Substitutions in a nanobody against a DUF3870 protein

The target was a DUF3870 domain-containing protein from Evtepia, and the sequence used may represent a single domain of it.

Target sequence: MTVPKVFLSGYAKLPDNTTAQKLYNHLVLVVTAESSTGTILDADCTMATELGRRFIRELLVGYALTRGPDPLVERLNQSYYGHLRKALQTCIKGICLQYGELSRSSTAAQ

The site comprised a face of β-strands and a neighbouring helix, and the binder was a 125-residue nanobody (VHH).

Starting sequence: EVQLVESGGGVVQPGGSLRLSCAASGFTISESNMYWYRQAAGIERELIAAILLLGFKFYVDSVKGRFTISRDNSENTMYLQMNSLRAEDTGLYYCARIPNGLGVRGNGGDGYASWGQGTLVTVSS

Co-folded model of the target and the binder:
């Protein structure tokens, strides 16, 4: 028995002075989450290093998107001081907006 | 008019390989988020891979390391290279386009998705 899931993405424009700007003008953050609870099951992003991507995944997995973006942004701010912090915040807010839209559609469409 | 046509499915032994194609028309795949789903008998359709408009690739854990999503912009075609196939990979494989900026349901029940007809992959000994 598989739990219904959603795939969500957030995008943020990168600062002009980052090393990532040449390949990407944006940071992309993606998550899978349980549809009904909003619990993040997996995450990945376009950070340059696998260590950074793994750090972000570990920070996000287990968070319930039904709580909205603020507690997750606070968790990020307590642990991550790199140049992409603002971009990650923007991505998190976008993901929460997408989840909210899907949750409302789920109750109407299904 | 958006159209997606999957091909490349077939019967293969465990450990074998297949390459699926998704030919797109009516839109430019390099400017769209594109997705592969599969549906085994008696199971809801599940998202297995994505290629986002910036080239970012995502895979679910069950296929990571075995499947590779890609696209050829000159042919407006997305591909799924499937290696080390297992019996549990048997199912109908669909490609999908969902408008950028929208969240995606794992079972594909969004209403905004454009779907192909599916191509059958059977992994049996």
């Amino acid at each position: 028995m598989t739990v219904p899931k959603v795939f969500l993405s957030g995008y943020a424009k990168l600062p002009d002075n980052t090393t990532a700007q040449k390949l990407y003008n944006h940071l992309v953050l993606v998550v899978t989450a349980e549809s009904s609870t909003g619990t993040i099951l997996d995450a990945d992003c376009t950070m340059a290093t696998e260590l950074g991507r793994r750090f972000i995944r570990e920070l996000l997995v287990g968070y319930a998107l039904t709580r909205g973006p603020d507690p997750l942004v606070e968790r990020l701010n307590q642990s991550y001081y790199g140049h992409l912090r603002k971009a990650l915040q923007t991505c998190i807010k976008g993901i929460c907006l997408q989840y909210g839209e899907l949750s409302r559609s789920s109750t109407a469409a299904q | 008019e958006v159209q997606l046509v999957e091909s490349g499915g077939g019967v293969v032994q465990p450990g074998g390989s297949l390459r699926l194609s998704c030919a797109a028309s009516g839109f430019t795949i390099s400017e769209s988020n594109m997705y592969w789903y599969r549906q085994a008998a008696g199971i809801e359709r599940e998202l297995i891979a994505a290629i986002l408009l910036l080239g970012f690739k995502f895979y679910v854990d069950s296929v990571k390391g075995r499947f590779t999503i890609s696209r050829d912009n000159s042919e407006n075609t997305m591909y799924l290279q499937m290696n080390s196939l297992r019996a549990e990979d048997t199912g109908l494989y669909y490609c999908a386009r969902i408008p950028n900026g929208l969240g995606v349901r794992g079972n594909g029940g969004d209403g905004y998705a454009s779907w192909g007809q599916g191509t059958l992959v059977t992994v049996s000994s």

The structures and binding effects described here, however plausible, were computed rather than measured. Numbering runs sequentially along each chain, following no antibody scheme.

In the starting model, binder Tyr35, Leu47, Ala50, Leu52, Phe58 and Val104 gathered around target Phe7. CDR2 lay across the strands, while CDR3 reached both a strand and the helix. Each mutant was made from, and compared with, the best design so far, called the incumbent.

1. L54F replaced a CDR2 leucine that rested against target His26 and Val28. Against the incumbent, here the starting design, the mutant won on predicted affinity by a wide margin and was carried forward. Phe54 lay against target Tyr11 and His26, suggesting that a broad, flat ring suited these aromatic neighbours.

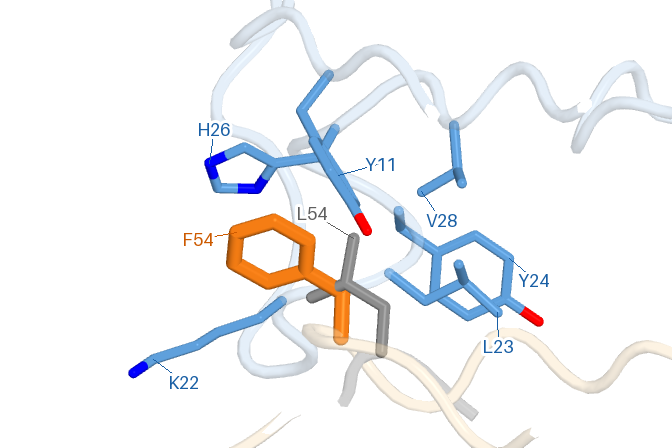
L54F, with the old side chain in gray, the new one in orange, and target residues including Tyr11, His26 and Val28 in blue. Only one of the repeated predictions is pictured each time, with dashes for its possible hydrogen bonds; a bond that most other predictions lack is treated as absent in the text.

2. N107Q lengthened a CDR3 asparagine that had no lasting contact with the target. The mutant's predicted affinity sank far below the incumbent's. It could not be placed reliably on the target, and the contacts did not explain why one extra methylene cost so much.

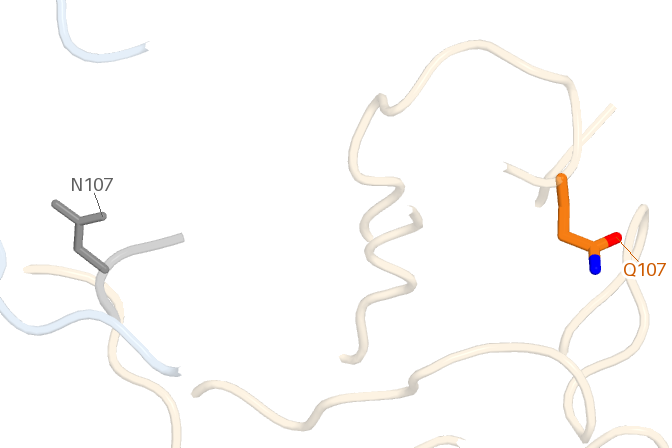
N107Q laid onto the earlier design's pose, with no target residue near enough to draw.

3. G103I put a branched side chain on a CDR3 glycine that grazed target Phe7, Leu8, Gln98 and Leu102. With G103I in place, modelled binding was far weaker than for the incumbent. No dependable binding geometry emerged, perhaps because the loop needed glycine's small size or backbone freedom.

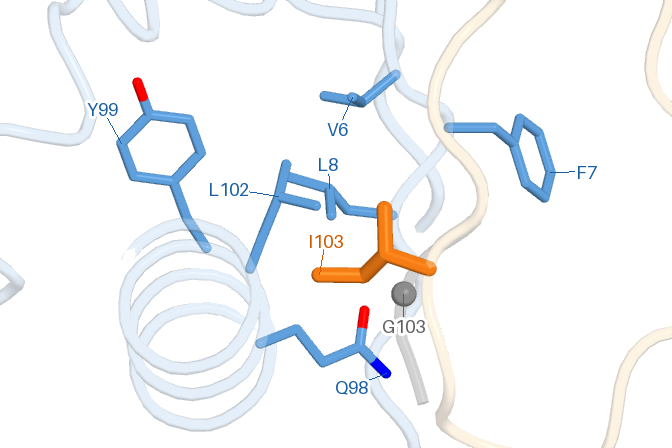
G103I among target Val6, Phe7, Leu8, Gln98, Tyr99 and Leu102.

4. G103Y gave the same glycine, lying between the target's strand and helix, an aromatic ring. With the incumbent as the baseline, it lowered computed affinity sharply. Tyr103 leaned on target Leu102, but binder Arg105 lost its hydrogen bond to that residue's backbone, and binder Phe58 parted from target Thr32. The ring may have displaced the binder.

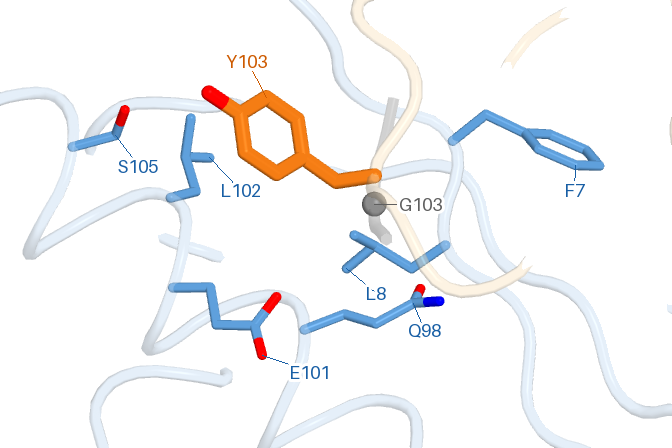
G103Y beside target Phe7, Leu8, Gln98, Glu101, Leu102 and Ser105.

5. G103L placed leucine, which branches farther from the backbone than isoleucine, at that lightly touching position. It was predicted to strongly disfavor complex formation. Leu103 reached target Val6 and Leu102, but binder Arg105 again lost its hydrogen bond. The added hydrophobic contact apparently did not repay the disturbance to the loop.

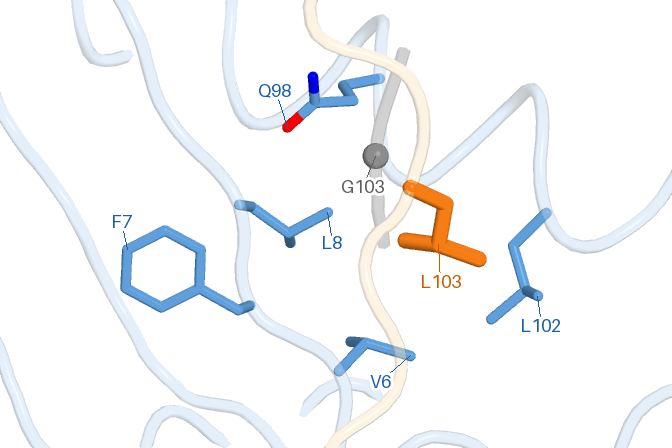
G103L with target Val6, Phe7, Leu8, Gln98 and Leu102.

6. R105L replaced the CDR3 arginine that lay against target Leu102 and hydrogen-bonded to its backbone. Against the incumbent, this mutant lost heavily on predicted affinity. Its placement was uncertain. Leucine's side chain is shorter and cannot donate a hydrogen bond, so a tether to the helix was probably removed.

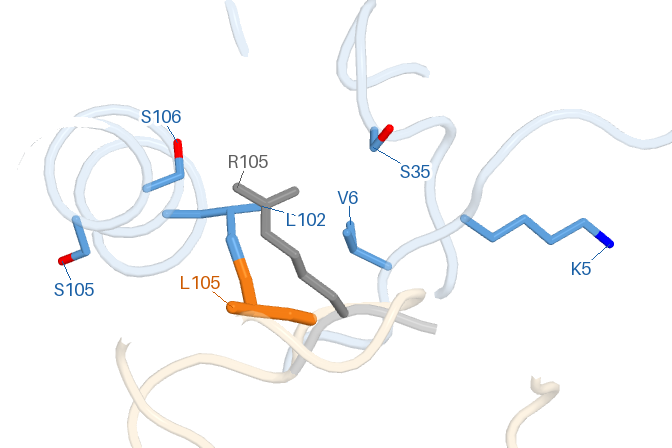
R105L near target Lys5, Val6, Leu102, Ser105 and Ser106.

7. F54V exchanged the CDR2 ring touching target Tyr11 and His26 for a small branched group. The mutant's expected affinity fell below the incumbent's. Val54 touched only Tyr11, and binder Asn33 lost its hydrogen bond to that tyrosine. Valine seemed too short to span both target rings.

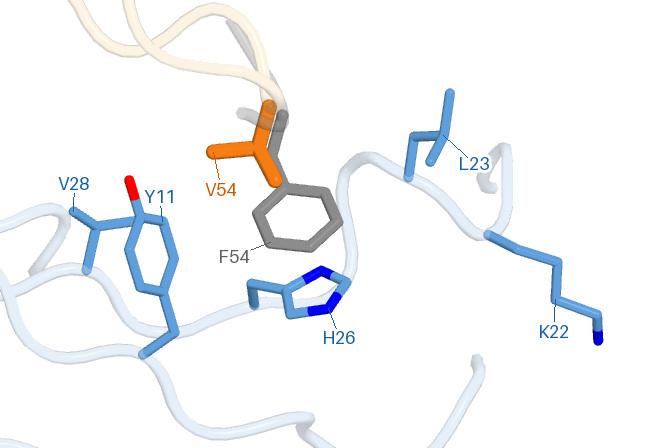
F54V with target residues including Tyr11, His26 and Val28.

8. G101K added a long, positive side chain to a CDR3 glycine whose backbone hydrogen-bonded to target Gln98. With lysine in place, predicted binding was much weaker than for the incumbent. The model gave no trustworthy arrangement of the complex. The backbone bond may have depended on a conformation that glycine adopts more readily.

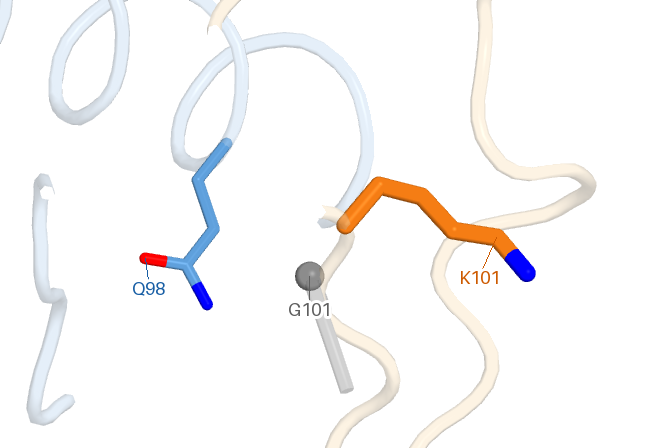
G101K beside target Gln98.

9. F56K replaced a CDR2 phenylalanine that covered target Val28, Val30, Asp44, Cys45 and Thr46. Relative to the incumbent, it greatly lowered computed affinity. The mutant had no well-defined position on the target. Any attraction to Asp44 presumably could not replace a ring covering this partly nonpolar patch.

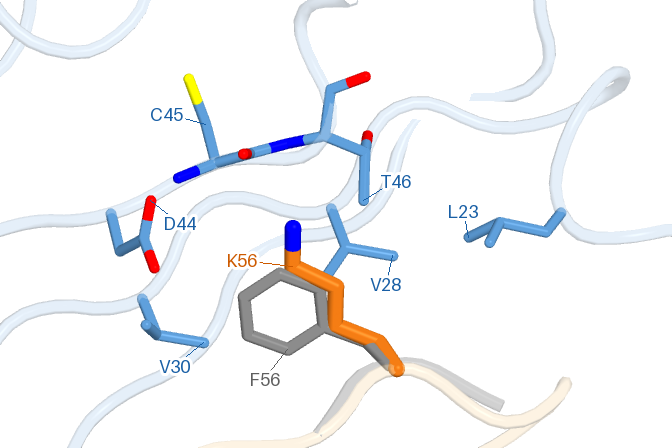
F56K laid onto the earlier design's pose, near target Val28, Val30, Asp44, Cys45 and Thr46.

10. V104T altered a CDR3 valine that both pressed against target Phe7 and shared a backbone-to-backbone hydrogen bond with it. The substitution was predicted to disfavor complex formation severely. No reliable pose resulted. Threonine is shaped much like valine, so the likely difficulty was a polar hydroxyl in hydrophobic surroundings.

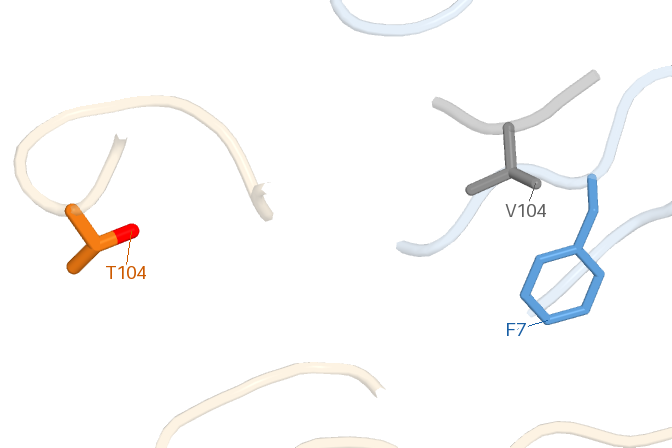
V104T laid onto the earlier design's pose, beside target Phe7.

11. G103V put valine at the CDR3 glycine that brushed target Phe7, Leu8, Gln98 and Leu102. The mutant lost to the incumbent on modelled affinity. Val103 met target Val6, Leu8 and Leu102, while the hydrogen bond from binder Arg105 disappeared. Even this modest side chain seemed to shift the loop.

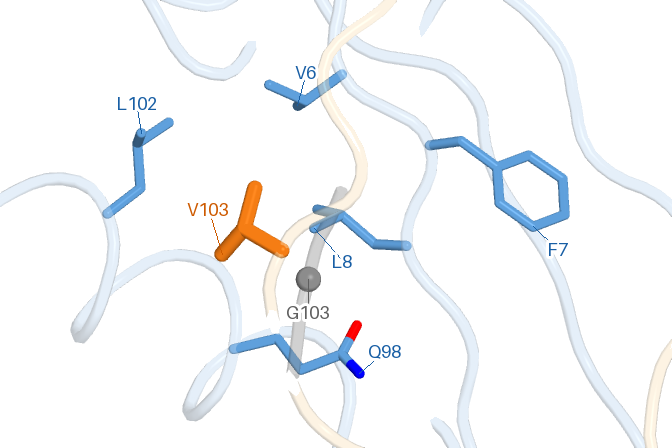
G103V among target Val6, Phe7, Leu8, Gln98 and Leu102.

12. Y35I replaced a CDR1 tyrosine that sat against target Phe7. Predicted affinity dropped far below the incumbent's. Ile35 made no persistent contact with the target, suggesting that hydrophobicity was insufficient without the ring's reach.

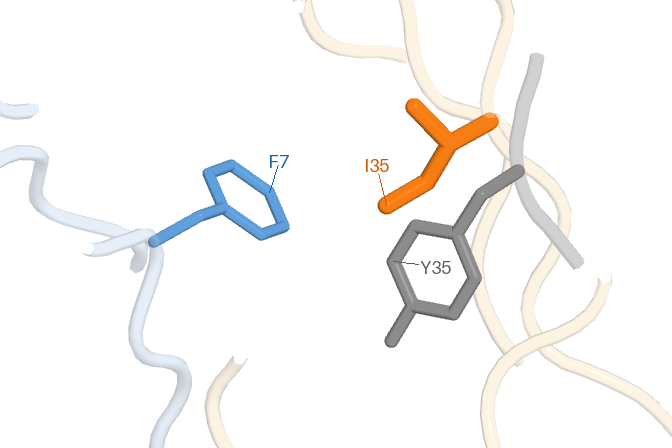
Y35I beside target Phe7.

13. L102H/D110Q changed two CDR3 residues: binder Leu102, which skimmed target Gln98, and binder Asp110, which skimmed target Ser105 and Ser106. With both in place, predicted binding was stronger, and this mutant became the incumbent. His102 lay against target Glu101 and hydrogen-bonded to it, whereas Gln110 held no stable contact. A donor facing a carboxylate plausibly helped, but this comparison could not separate the two substitutions.

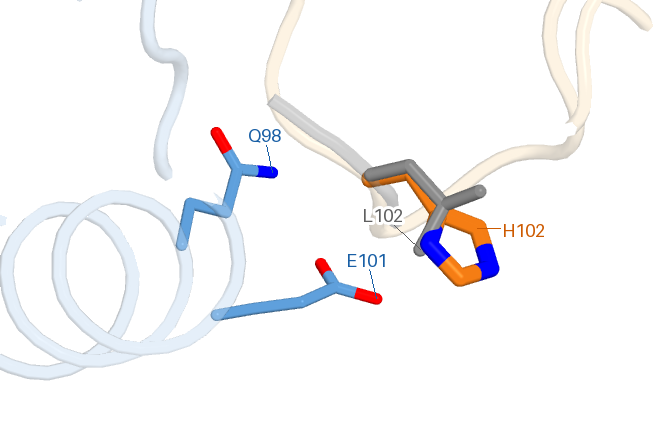
L102H with target Gln98 and Glu101.

14. G106M added a side chain to a CDR3 glycine that hydrogen-bonded to target Lys5, backbone to backbone. With the incumbent as the baseline, it raised computed affinity and was kept. Met106 preserved that bond and spread over target Lys5, Val6, Phe7 and Thr32, although binder Arg105 no longer rested on target Leu102. The flexible, nonpolar chain probably covered strand surface that glycine had left open.

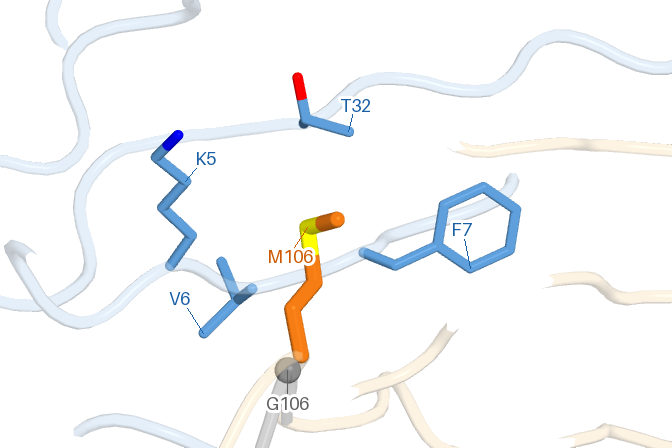
G106M with target Lys5, Val6, Phe7 and Thr32.

15. V104W/N107W put tryptophans in CDR3 at Val104, the partner of target Phe7, and at Asn107, which now lightly touched target Thr2 through Lys5. The pair was predicted to strongly disfavor complex formation. Trp104 retained valine's contacts and Trp107 met target Thr2, but binder Tyr35 and Met106 came away from Phe7, and binder Arg105 lost its hydrogen bond. Crowding around Phe7 was a plausible cause, though neither substitution was tested alone.

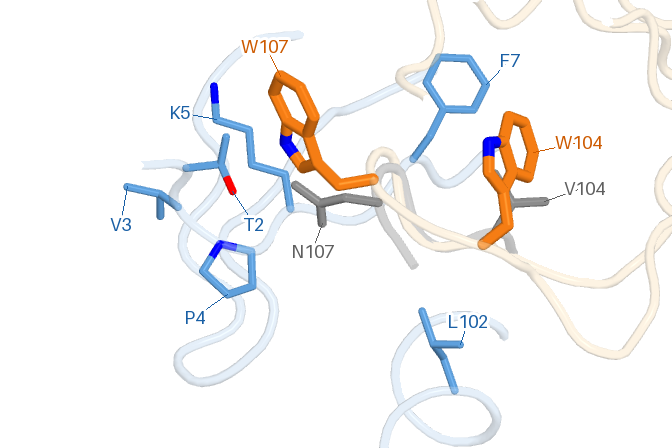
V104W/N107W near target Thr2, Val3, Pro4, Lys5, Phe7 and Leu102.

16. G103I was tried on the current incumbent, where the glycine still grazed target Phe7, Leu8, Gln98 and Leu102. The mutant's expected affinity sank below the incumbent's. Ile103 contacted target Val6, Leu8, Tyr99 and Leu102, and binder Asn107 gained a hydrogen bond to the backbone of target Lys5. Binder Arg105 once more lost its bond, suggesting that the seating of the loop mattered more than added contacts.

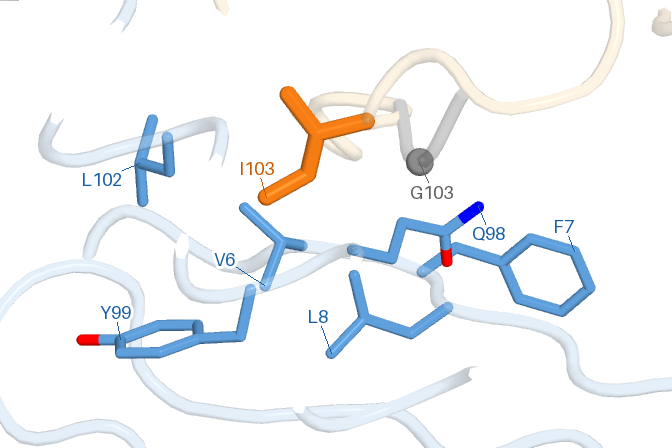
G103I with target Val6, Phe7, Leu8, Gln98, Tyr99 and Leu102.

17. H102L restored leucine in place of the CDR3 histidine that hydrogen-bonded to target Glu101. With H102L in place, modelled binding was about the same, and the incumbent stayed. The leucine only brushed target Gln98 and Glu101, while binder Arg105 settled back against target Leu102. Either that contact compensated, or the histidine's bond contributed little in this background.

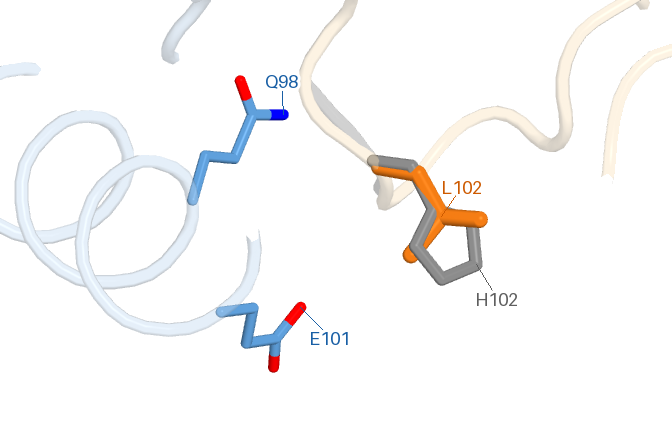
H102L beside target Gln98 and Glu101.

18. L52V shortened a CDR2 leucine that touched target Phe7. It kept predicted affinity at the incumbent's level and was not adopted. Val52 contacted target Phe7 and Tyr11, while binder Ala50 gained contact with Phe7 and binder Leu53 with Tyr11. Neighbours apparently closed in around the smaller side chain.

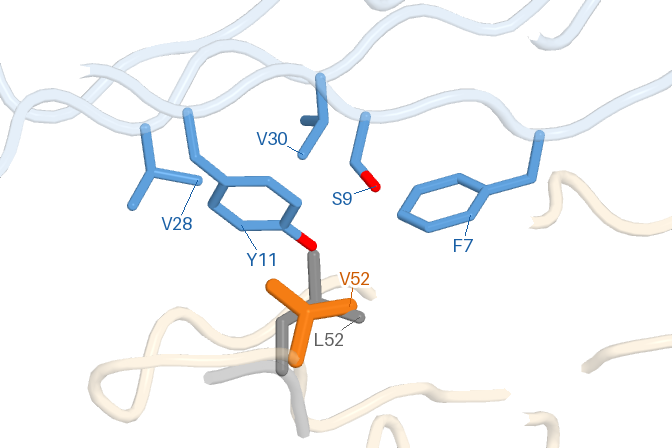
L52V among target Phe7, Ser9, Tyr11, Val28 and Val30.

19. F56Y/N107L added a hydroxyl to the CDR2 ring covering target Val28, Val30 and Asp44 through Thr46, and replaced the CDR3 asparagine skimming target Thr2 through Lys5. The pair was predicted to leave complex formation essentially unaffected, so the incumbent stood. Tyr56 hydrogen-bonded to Asp44 and covered the same patch except Cys45, Leu107 grazed Lys5, and binder Arg105 regained its packing against target Leu102. Keeping the ring probably preserved the fit, although opposing effects could have cancelled.

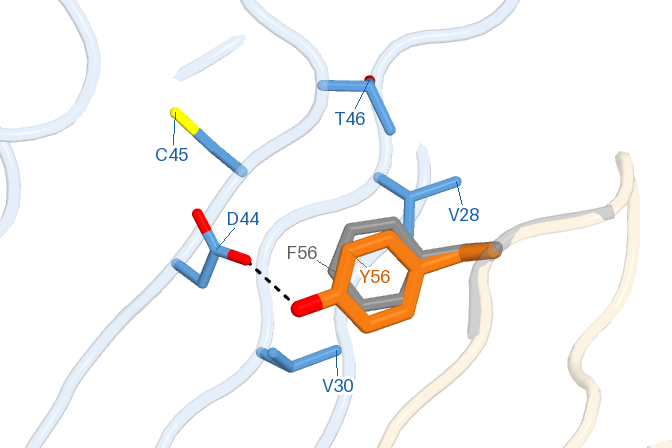
F56Y with target Val28, Val30, Asp44, Cys45 and Thr46.

The best design overall was mutant 14, which carried L54F/L102H/G106M/D110Q. Its interface was modelled with confidence, and its predicted binding was far stronger than that of the starting design.

Final sequence: EVQLVESGGGVVQPGGSLRLSCAASGFTISESNMYWYRQAAGIERELIAAILLFGFKFYVDSVKGRFTISRDNSENTMYLQMNSLRAEDTGLYYCARIPNGHGVRMNGGQGYASWGQGTLVTVSS

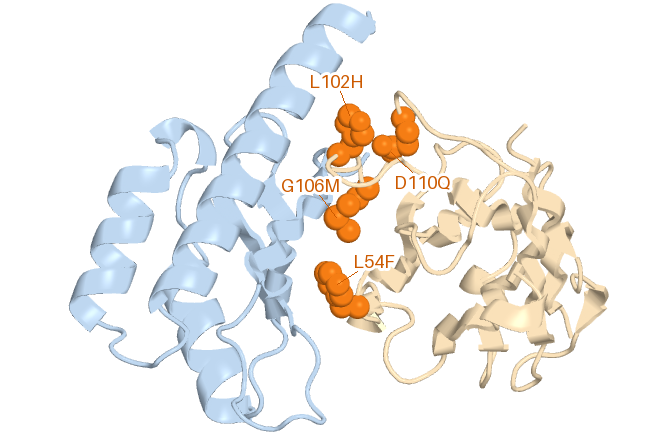
The whole final complex, with the target in pale blue, the binder in pale orange, and side chains that differ from the start as orange spheres.

Taken together, the predictions favored a binder that enclosed target Phe7 with aromatic and aliphatic side chains: Tyr35, Leu47, leucine or valine at 52, Phe58, a compact nonpolar Val104 and a flexible Met106. Farther across the strands, they favored rings at binder position 54, facing target Tyr11 and His26, and at 56, over target Val28 and Val30. CDR3 supplied backbone hydrogen bonds from positions 101, 104 and 106, and a long donor side chain, Arg105, reached the target helix. Binder position 102 accepted histidine or leucine.

The predictions also favored keeping glycine at binder positions 101 and 103. They argued against trading the rings at 35 and 54 for short branched side chains, and against lysine at 56, threonine at 104, leucine at 105, glutamine at 107 or paired tryptophans at 104 and 107. Added bulk appeared useful only where it covered target surface while leaving the existing hydrogen bonds intact.